# A nanobody against a halobacterial PemK/MazF toxin

Target, a type II toxin-antitoxin system PemK/MazF family toxin from Halobacteria: MAYPQSAIVIAEDPFGNAPKRPYLILSNDHVPFYGQEYIAVVITTTARTEAIELTTNRFEKGRLPQMSYVSPWSVLTLKDWMITKQPAKATDTTVDDVRQEMEAYLRTD

Starting nanobody: QVQLQESGGGLVQAGGSLRLSCAASGSILSDLKVGWYRQAPGKQRELVAHSRPGYGPYYADSVKGRFTISRDNAKNTVYLQMNSLKPEDTAVYYCNADDVNSADPNSDYWGQGTQVTVSS

Predicted complex (target, then binder):
Amino acid sequence: MAYPQSAIVIAEDPFGNAPKRPYLILSNDHVPFYGQEYIAVVITTTARTEAIELTTNRFEKGRLPQMSYVSPWSVLTLKDWMITKQPAKATDTTVDDVRQEMEAYLRTD
Amino acid sequence: QVQLQESGGGLVQAGGSLRLSCAASGSILSDLKVGWYRQAPGKQRELVAHSRPGYGPYYADSVKGRFTISRDNAKNTVYLQMNSLKPEDTAVYYCNADDVNSADPNSDYWGQGTQVTVSS
Repeated sequence: MAYPQSAIVIAEDPFGNAPKRPYLILSNDHVPFYGQEYIAVVITTTARTEAIELTTNRFEKGRLPQMSYVSPWSVLTLKDWMITKQPAKATDTTVDDVRQEMEAYLRTD
Repeated sequence: QVQLQESGGGLVQAGGSLRLSCAASGSILSDLKVGWYRQAPGKQRELVAHSRPGYGPYYADSVKGRFTISRDNAKNTVYLQMNSLKPEDTAVYYCNADDVNSADPNSDYWGQGTQVTVSS
């Protein structure tokens, strides 16, 4: 019925301007409108030092066709109808790493 | 390689019904997310309904309660039953399929479209 935390899904860009791409679901089942909306981060194929590389040990199930990178700064709300499939699932440790990086970007000083 | 063949479009009076068919080949239906999209002249293409394996169907608010998506695995075919048709349902209807076992974001396939015209 709904996509769980750590699901790696393929979805359209929320604005319809870019091709479909992978996203990592960060939200748990307590997010408002669970099953209709999710908190997610962008996955790209562009290597950046700030990104988290999705090495083989970061997948619990499945895979992506190319070496891929999570962008913890590229957070968005995904609508359920935009998601077409779930090719993979990340480890809980991967989600924790992404959350920690995202929190570092949000911390007040 | 998935191929899709739409059929069932045509001219119908307001209040009438049509059933669209999307026959798939090259993959079994249980491996496919199948969606119906429509595009009216001068408008962006919009999702009408879709069926994902293992999930309940989705309907756009504009068609909920009037349209029903269903699957016939034996015929490898997805249907869109359209009831209580309105002139604003006039559009070209496209079948779209995506292989849920493929990790490739660009693996979806489109039919050629079938015209639905609803006269008042």

The site on the toxin takes in its N terminus (Met1 to Tyr3), a stretch from Ile10 to Pro22, a loop at Arg63 to Pro65, and a segment running from helical Asp80 and Trp81 into a loop bearing Ile83, Thr84, Lys85 and Pro87. Residues are numbered sequentially along each chain, not by an antibody scheme.

All structures and binding outcomes here are computed predictions, not laboratory measurements. Each round swaps nanobody residues in the best design so far, called the reference, and is judged against it. The first reference is the starting nanobody, which has no reliably predicted position on the toxin.

## CDR3 and the toxin's N terminus

Round 1 makes the CDR3 swap P105N, which scores below the reference. Asparagine is more polar and flexible than proline, but neither design docks convincingly, so contacts cannot explain the drop. Pro105 stays.

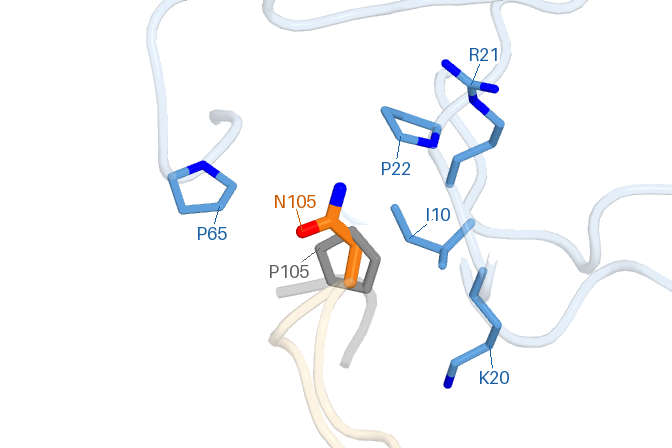
P105N near toxin Ile10, Lys20 and Pro65, with the old side chain gray, the new one orange and toxin residues blue. Each close-up shows one of several predicted models, with close polar atoms joined by dashes; the discussion ignores those that don't recur across predictions.

Round 2 tries Y55F in CDR2, and the variant far outperforms the reference in silico. A credible complex emerges, with the nanobody's Phe55 resting against toxin Met1 and Tyr3. Only a hydroxyl has been removed, which suggests that this greasy spot prefers a ring with no polar group to strip of water. The variant becomes the reference.

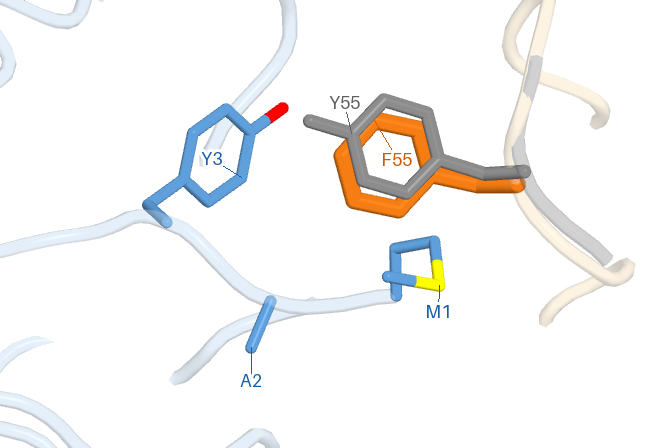
Y55F with toxin Met1, Ala2 and Tyr3.

In round 3, the CDR3 swaps A103I/D104R/D108Q score far below the reference. Ala103 had only grazed the toxin around Arg63 to Pro65, the backbone of Asp104 had hydrogen-bonded to toxin Lys85, and Asp108 had formed a salt bridge with toxin Lys20. The variant has no dependable pose. Trading two acids for a base and an amide probably suits these lysines poorly, though no single swap can be blamed.

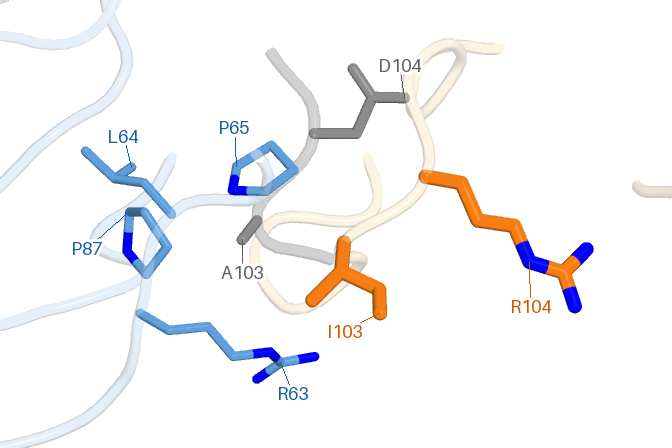
A103I/D104R laid onto the earlier design's pose, with toxin Arg63, Leu64, Pro65 and Pro87.

## The Trp81 patch

Round 4 brings Y58N to CDR2, and it underperforms in silico. Tyr58 lay against toxin Trp81; asparagine still touches it and adds a hydrogen bond to toxin Asp80. The nanobody's His50 shifts from packing against Trp81 to bonding with its backbone, and its Ala60 moves into contact. The new bonds apparently do not repay the loss of a broad aromatic face.

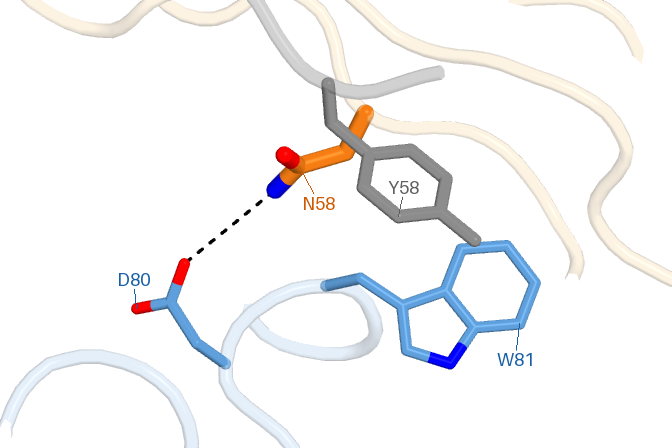
Y58N with toxin Asp80 and Trp81.

With P57E, next door in CDR2, round 5 scores level with the reference. Neither proline nor glutamate keeps a lasting contact with the toxin, which may be why the added charge matters so little. Pro57 is retained.

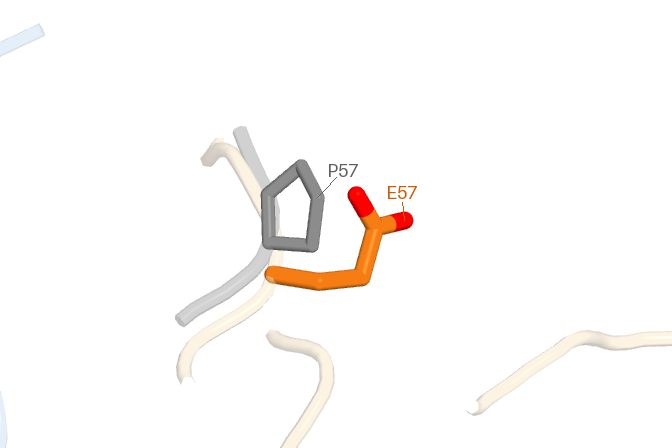
P57E, with no toxin residue close enough to be drawn.

Y58V, in round 6, scores far below the reference. Valine still reaches toxin Trp81 and the nanobody's Phe55 picks up toxin Ala2, while its His50 stops packing on Trp81. Being hydrophobic seems insufficient at position 58: a short, branched side chain offers an indole much less surface than tyrosine does.

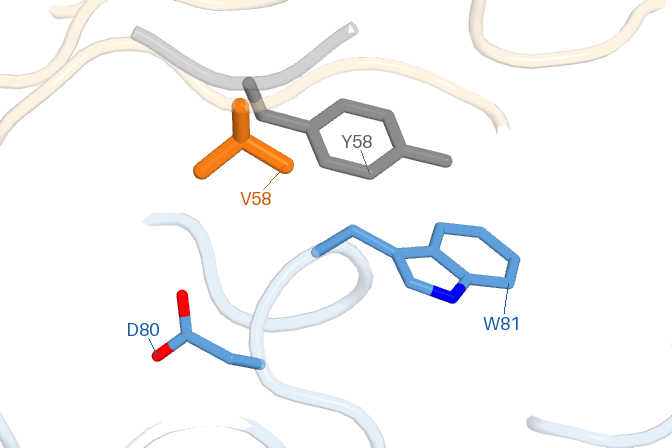
Y58V with toxin Asp80 and Trp81.

Round 7 tests Y58R, which underperforms the reference in silico. Arginine lies against toxin Trp81 and forms a salt bridge with toxin Asp80, while the nanobody's His50 and Ala60 rearrange as they did with asparagine. The likeliest reading of all three replacements is that ring-to-ring contact matters most, with a polar link to Asp80 only partial compensation. Tyr58 remains.

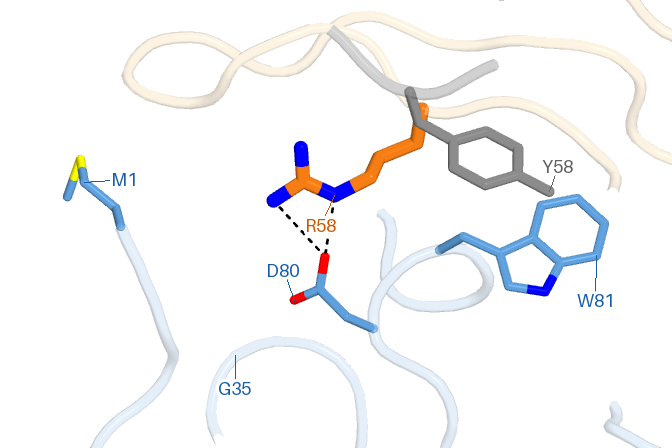
Y58R with toxin Met1, Gly35, Asp80 and Trp81.

## Lys20 and the Asp80–Lys85 segment

Round 8 introduces S102Y in CDR3 and scores far below the reference. Ser102 hydrogen-bonded to toxin Lys85 through its backbone; with tyrosine, the nanobody no longer docks reliably. Tyrosine has the same backbone atoms, so its bulk presumably crowds the loop or alters the shape that presents them.

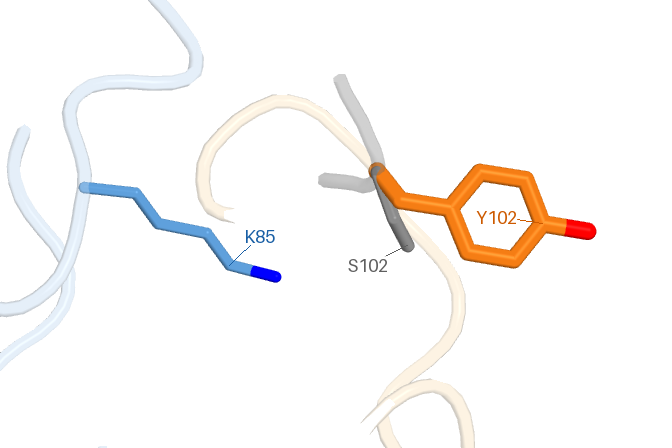
S102Y laid onto the earlier design's pose, with toxin Lys85.

Round 9 combines Y58L in CDR2 with D98Y/D108E in CDR3, and the result badly underperforms in silico. No convincing complex remains. Tyr58 had covered toxin Trp81, Asp98 had bridged to both toxin Lys20 and Lys85, and Asp108 to Lys20. Glutamate preserves the charge at 108, but removing an acid from between two lysines is plausibly costly, as is losing the ring at 58. These effects cannot be separated.

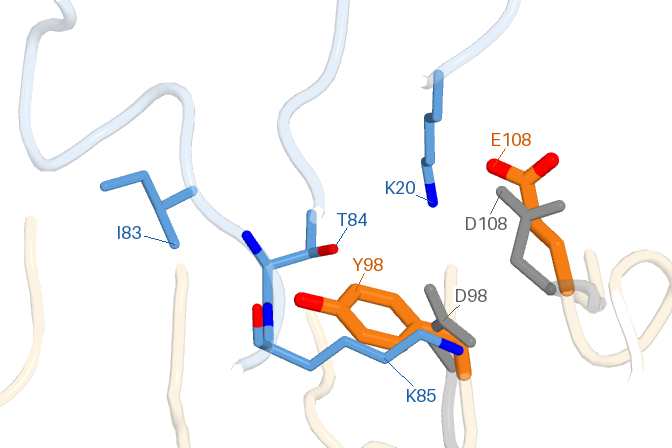
D98Y/D108E laid onto the earlier design's pose, with toxin Lys20, Ile83, Thr84 and Lys85.

K33Y/R52Y/N106Q, one swap in each CDR, scores far below the reference in round 10, with no trustworthy pose. Lys33 had leaned on toxin Thr84, and Asn106 had merely brushed toxin Pro19 and Lys20. Arg52 had done much more, forming a salt bridge with toxin Asp80, hydrogen-bonding to Tyr3 and the Ile83 backbone, and packing against Thr84. That makes it the leading suspect.

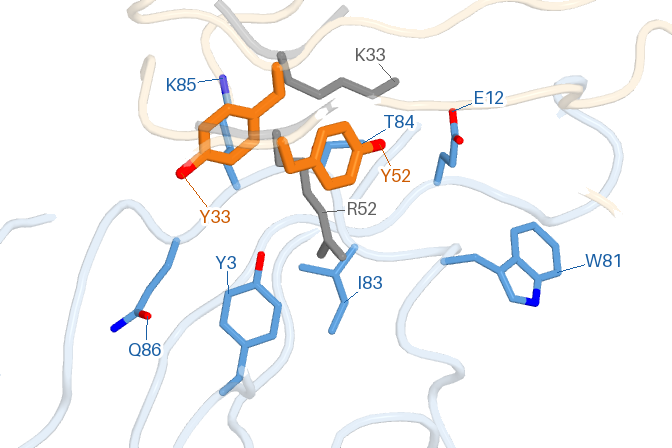
K33Y/R52Y laid onto the earlier design's pose, with toxin residues including Tyr3, Ile83 and Thr84.

Round 11 takes R52Y alone, and it too scores far below the reference. This one swap is enough to leave the docking uncertain. Arginine's charged guanidinium group can donate several hydrogen bonds at once, here tying the toxin's N terminus to its Asp80 region. A neutral tyrosine with one hydroxyl is unlikely to reproduce that network.

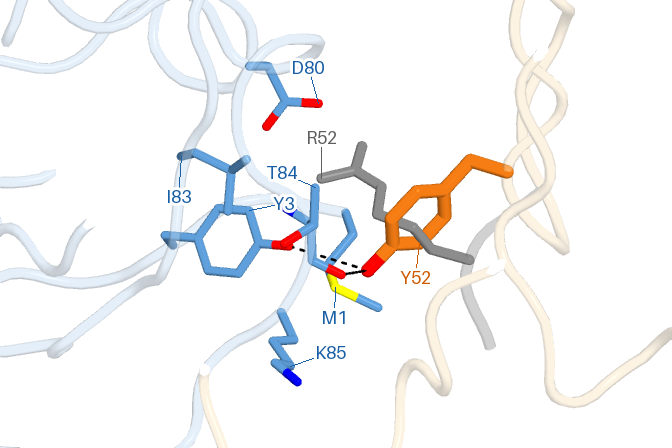
R52Y with toxin residues including Tyr3, Asp80, Ile83 and Thr84.

In round 12, R52W in CDR2 joins D99Q/P105W in CDR3, and the design underperforms heavily in silico. It finds no settled pose. Besides the Arg52 network, the swaps disturb Asp99, whose backbone bonded to toxin Lys85, and Pro105, which nestled against toxin Ile10 and Lys20. Losing the arginine could suffice, so little can be concluded about the other two.

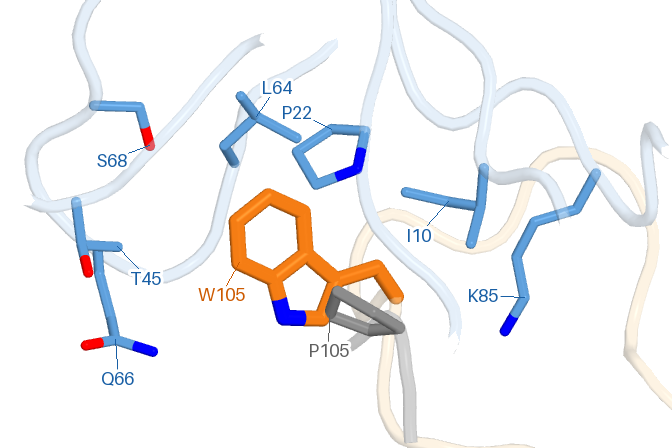
P105W with toxin residues including Ile10, Pro22, Leu64 and Lys85.

## Arg63, Thr84 and Lys85

Round 13 pairs G56S in CDR2 with A103P in CDR3, and the pair scores above the reference. Position 56 has no steady partner before or after. Where Ala103 skimmed several toxin residues, Pro103 sits against toxin Arg63. Proline may add nonpolar contact and stiffen the loop, but serine could also help by restraining CDR2, so the credit is unassigned. Both swaps enter the reference.

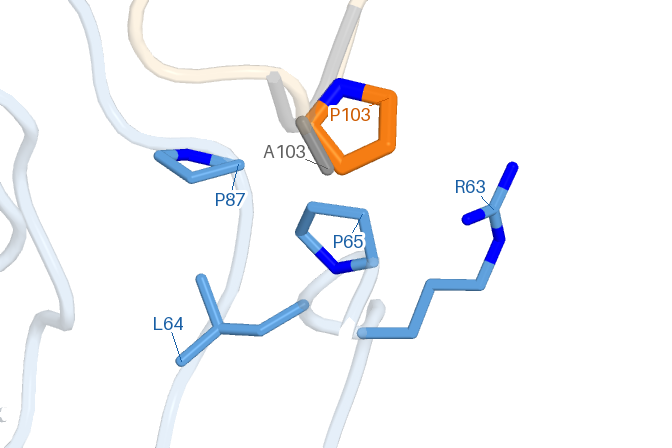
A103P with toxin Arg63, Leu64, Pro65 and Pro87.

Round 14 makes I28S/K33T in CDR1 and V100I in CDR3, which together outperform the reference in silico. Lys33 had held a positive charge close to toxin Lys20; Thr33 removes it, keeps the packing against toxin Thr84 and hydrogen-bonds to that residue's backbone. Ile100 rests on toxin Lys85 as valine did, and position 28 still has no regular contact.

The nanobody's Asp98 also gains a hydrogen bond to Thr84, and its His50 exchanges packing on toxin Trp81 for a bond to that residue's backbone. Relief of charge repulsion is an attractive explanation, though K33T is not tested alone. All three swaps are carried forward.

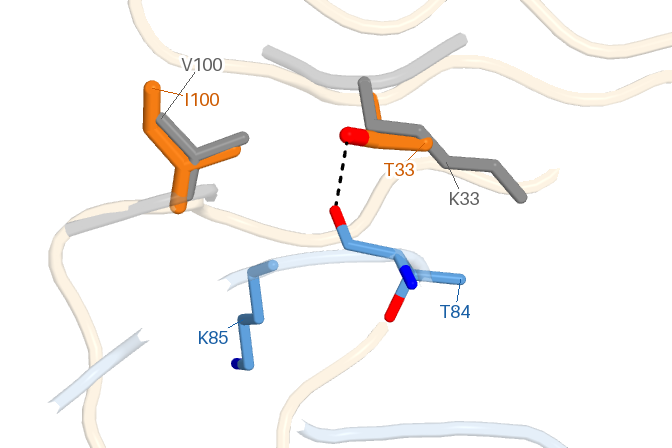
K33T/V100I with toxin Thr84 and Lys85.

D99Y, the CDR3 swap of round 15, scores far below the reference. The backbone bond from Asp99 to toxin Lys85 gives way to a glancing touch. Its neighbors suffer too: Asp98 loses its bond to toxin Thr84, and Ile100 its packing on Lys85. Aspartate may therefore help hold the loop in the shape this site requires.

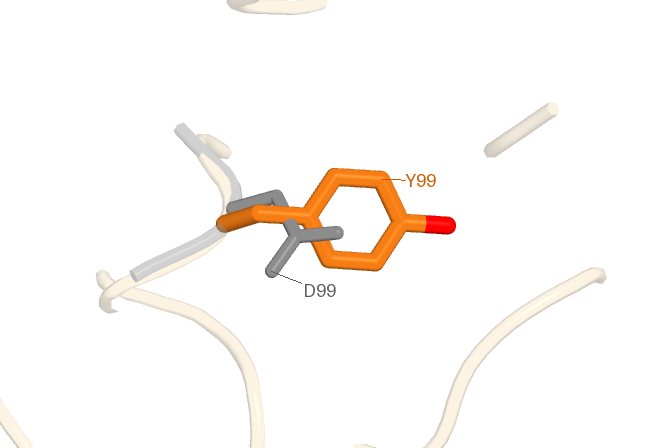
D99Y, with no toxin residue close enough to be drawn.

## CDR2 opposite Asp80 and Trp81

Round 16 makes H50G in CDR2, and the design scores about even with the reference. His50 hydrogen-bonded to the backbone of toxin Trp81, whereas glycine makes no sustained contact. That bond appears dispensable, but with nothing gained, His50 stays.

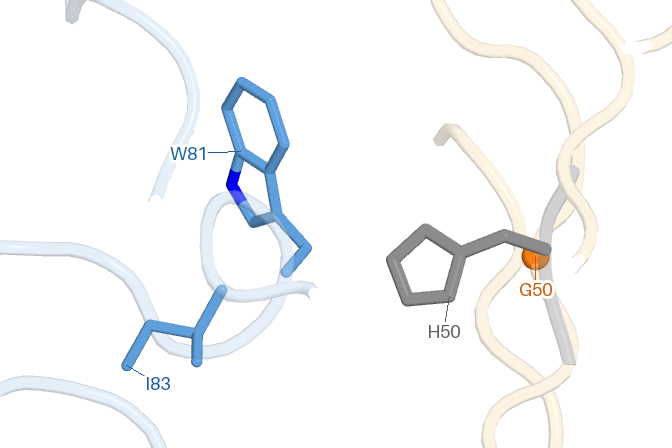
H50G with toxin Trp81 and Ile83.

For round 17, H50W in CDR2 accompanies D99V in CDR3, and the variant falls far below the reference. The predicted pose becomes unreliable, leaving no firm sign of the bonds these positions made to toxin Trp81 and Lys85. Since glycine is tolerated at 50, the likelier causes are crowding by tryptophan, the loss of Asp99, or both.

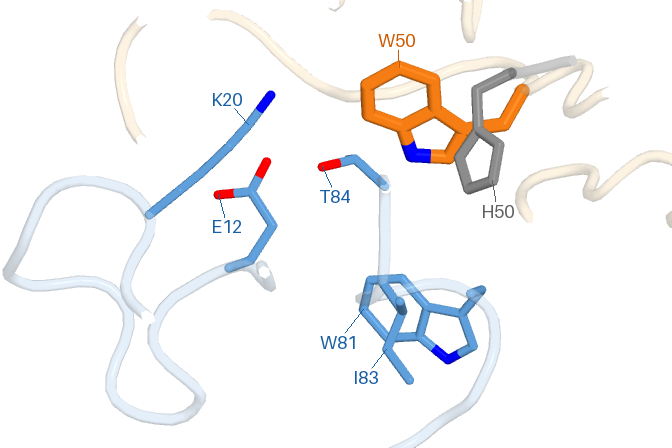
H50W with toxin Glu12, Lys20, Trp81, Ile83 and Thr84.

Round 18 applies R52Y to the current reference, and it underperforms by a wide margin in silico. Arg52 held its earlier contacts plus a hydrogen bond to the backbone of toxin Asp80; with tyrosine, docking is again uncertain. The gains made elsewhere evidently do not cover for this arginine.

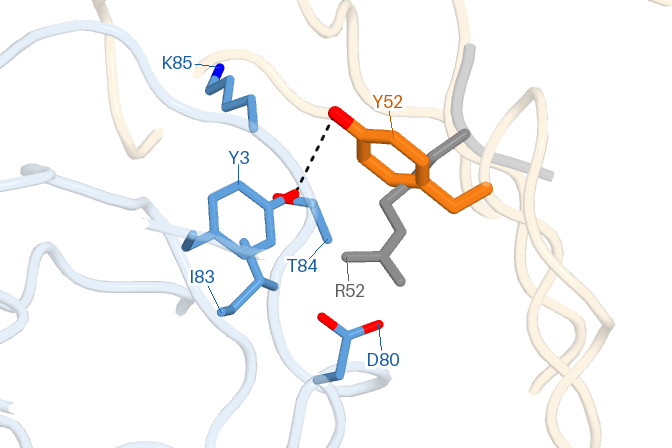
R52Y with toxin Tyr3, Asp80, Ile83, Thr84 and Lys85.

## The whole interface

The best design is the reference from round 14, carrying I28S/K33T/Y55F/G56S/V100I/A103P. It scores far above the starting nanobody, and its modelled interface is moderately confident.

Final nanobody: QVQLQESGGGLVQAGGSLRLSCAASGSSLSDLTVGWYRQAPGKQRELVAHSRPGFSPYYADSVKGRFTISRDNAKNTVYLQMNSLKPEDTAVYYCNADDINSPDPNSDYWGQGTQVTVSS

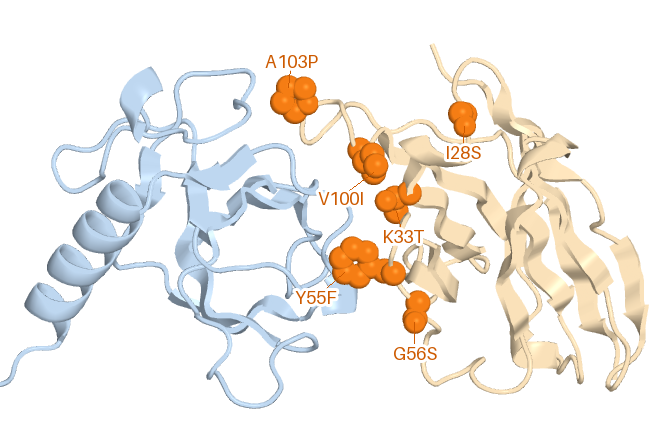
The final complex, with the toxin pale blue, the nanobody pale orange and the side chains that differ from the start as orange spheres.

The predictions favor a binder whose CDR2 sets two aromatic rings around an arginine: Phe55 on toxin Met1 and Tyr3, Tyr58 on toxin Trp81, and Arg52 reaching toxin Asp80, Tyr3 and Ile83. Single swaps support all three. From the framework, Leu47 adds packing on Trp81 and Tyr37 hydrogen-bonds to toxin Glu12, though neither is varied.

In CDR3, the models favor acids at 98 and 108 facing toxin Lys20 and Lys85, although these are only changed in combination. The loop grips Lys85 through the backbones of Asp99, Ser102 and Asp104 and a hydrogen bond from Ser107, with nonpolar contact from Ile100. Pro103 meets toxin Arg63, and Pro105 meets toxin Ile10 and Pro65. In CDR1, a small, neutral threonine at 33 appears to suit toxin Thr84. Position 57 tolerates glutamate, and position 50 glycine.

The predictions argue against restoring the hydroxyl at 55, giving up the ring at 58 even for a new polar bond, replacing Arg52 with an aromatic residue, or putting tyrosine at 99 or 102. Added positive charge near the toxin's two lysines is probably best avoided as well.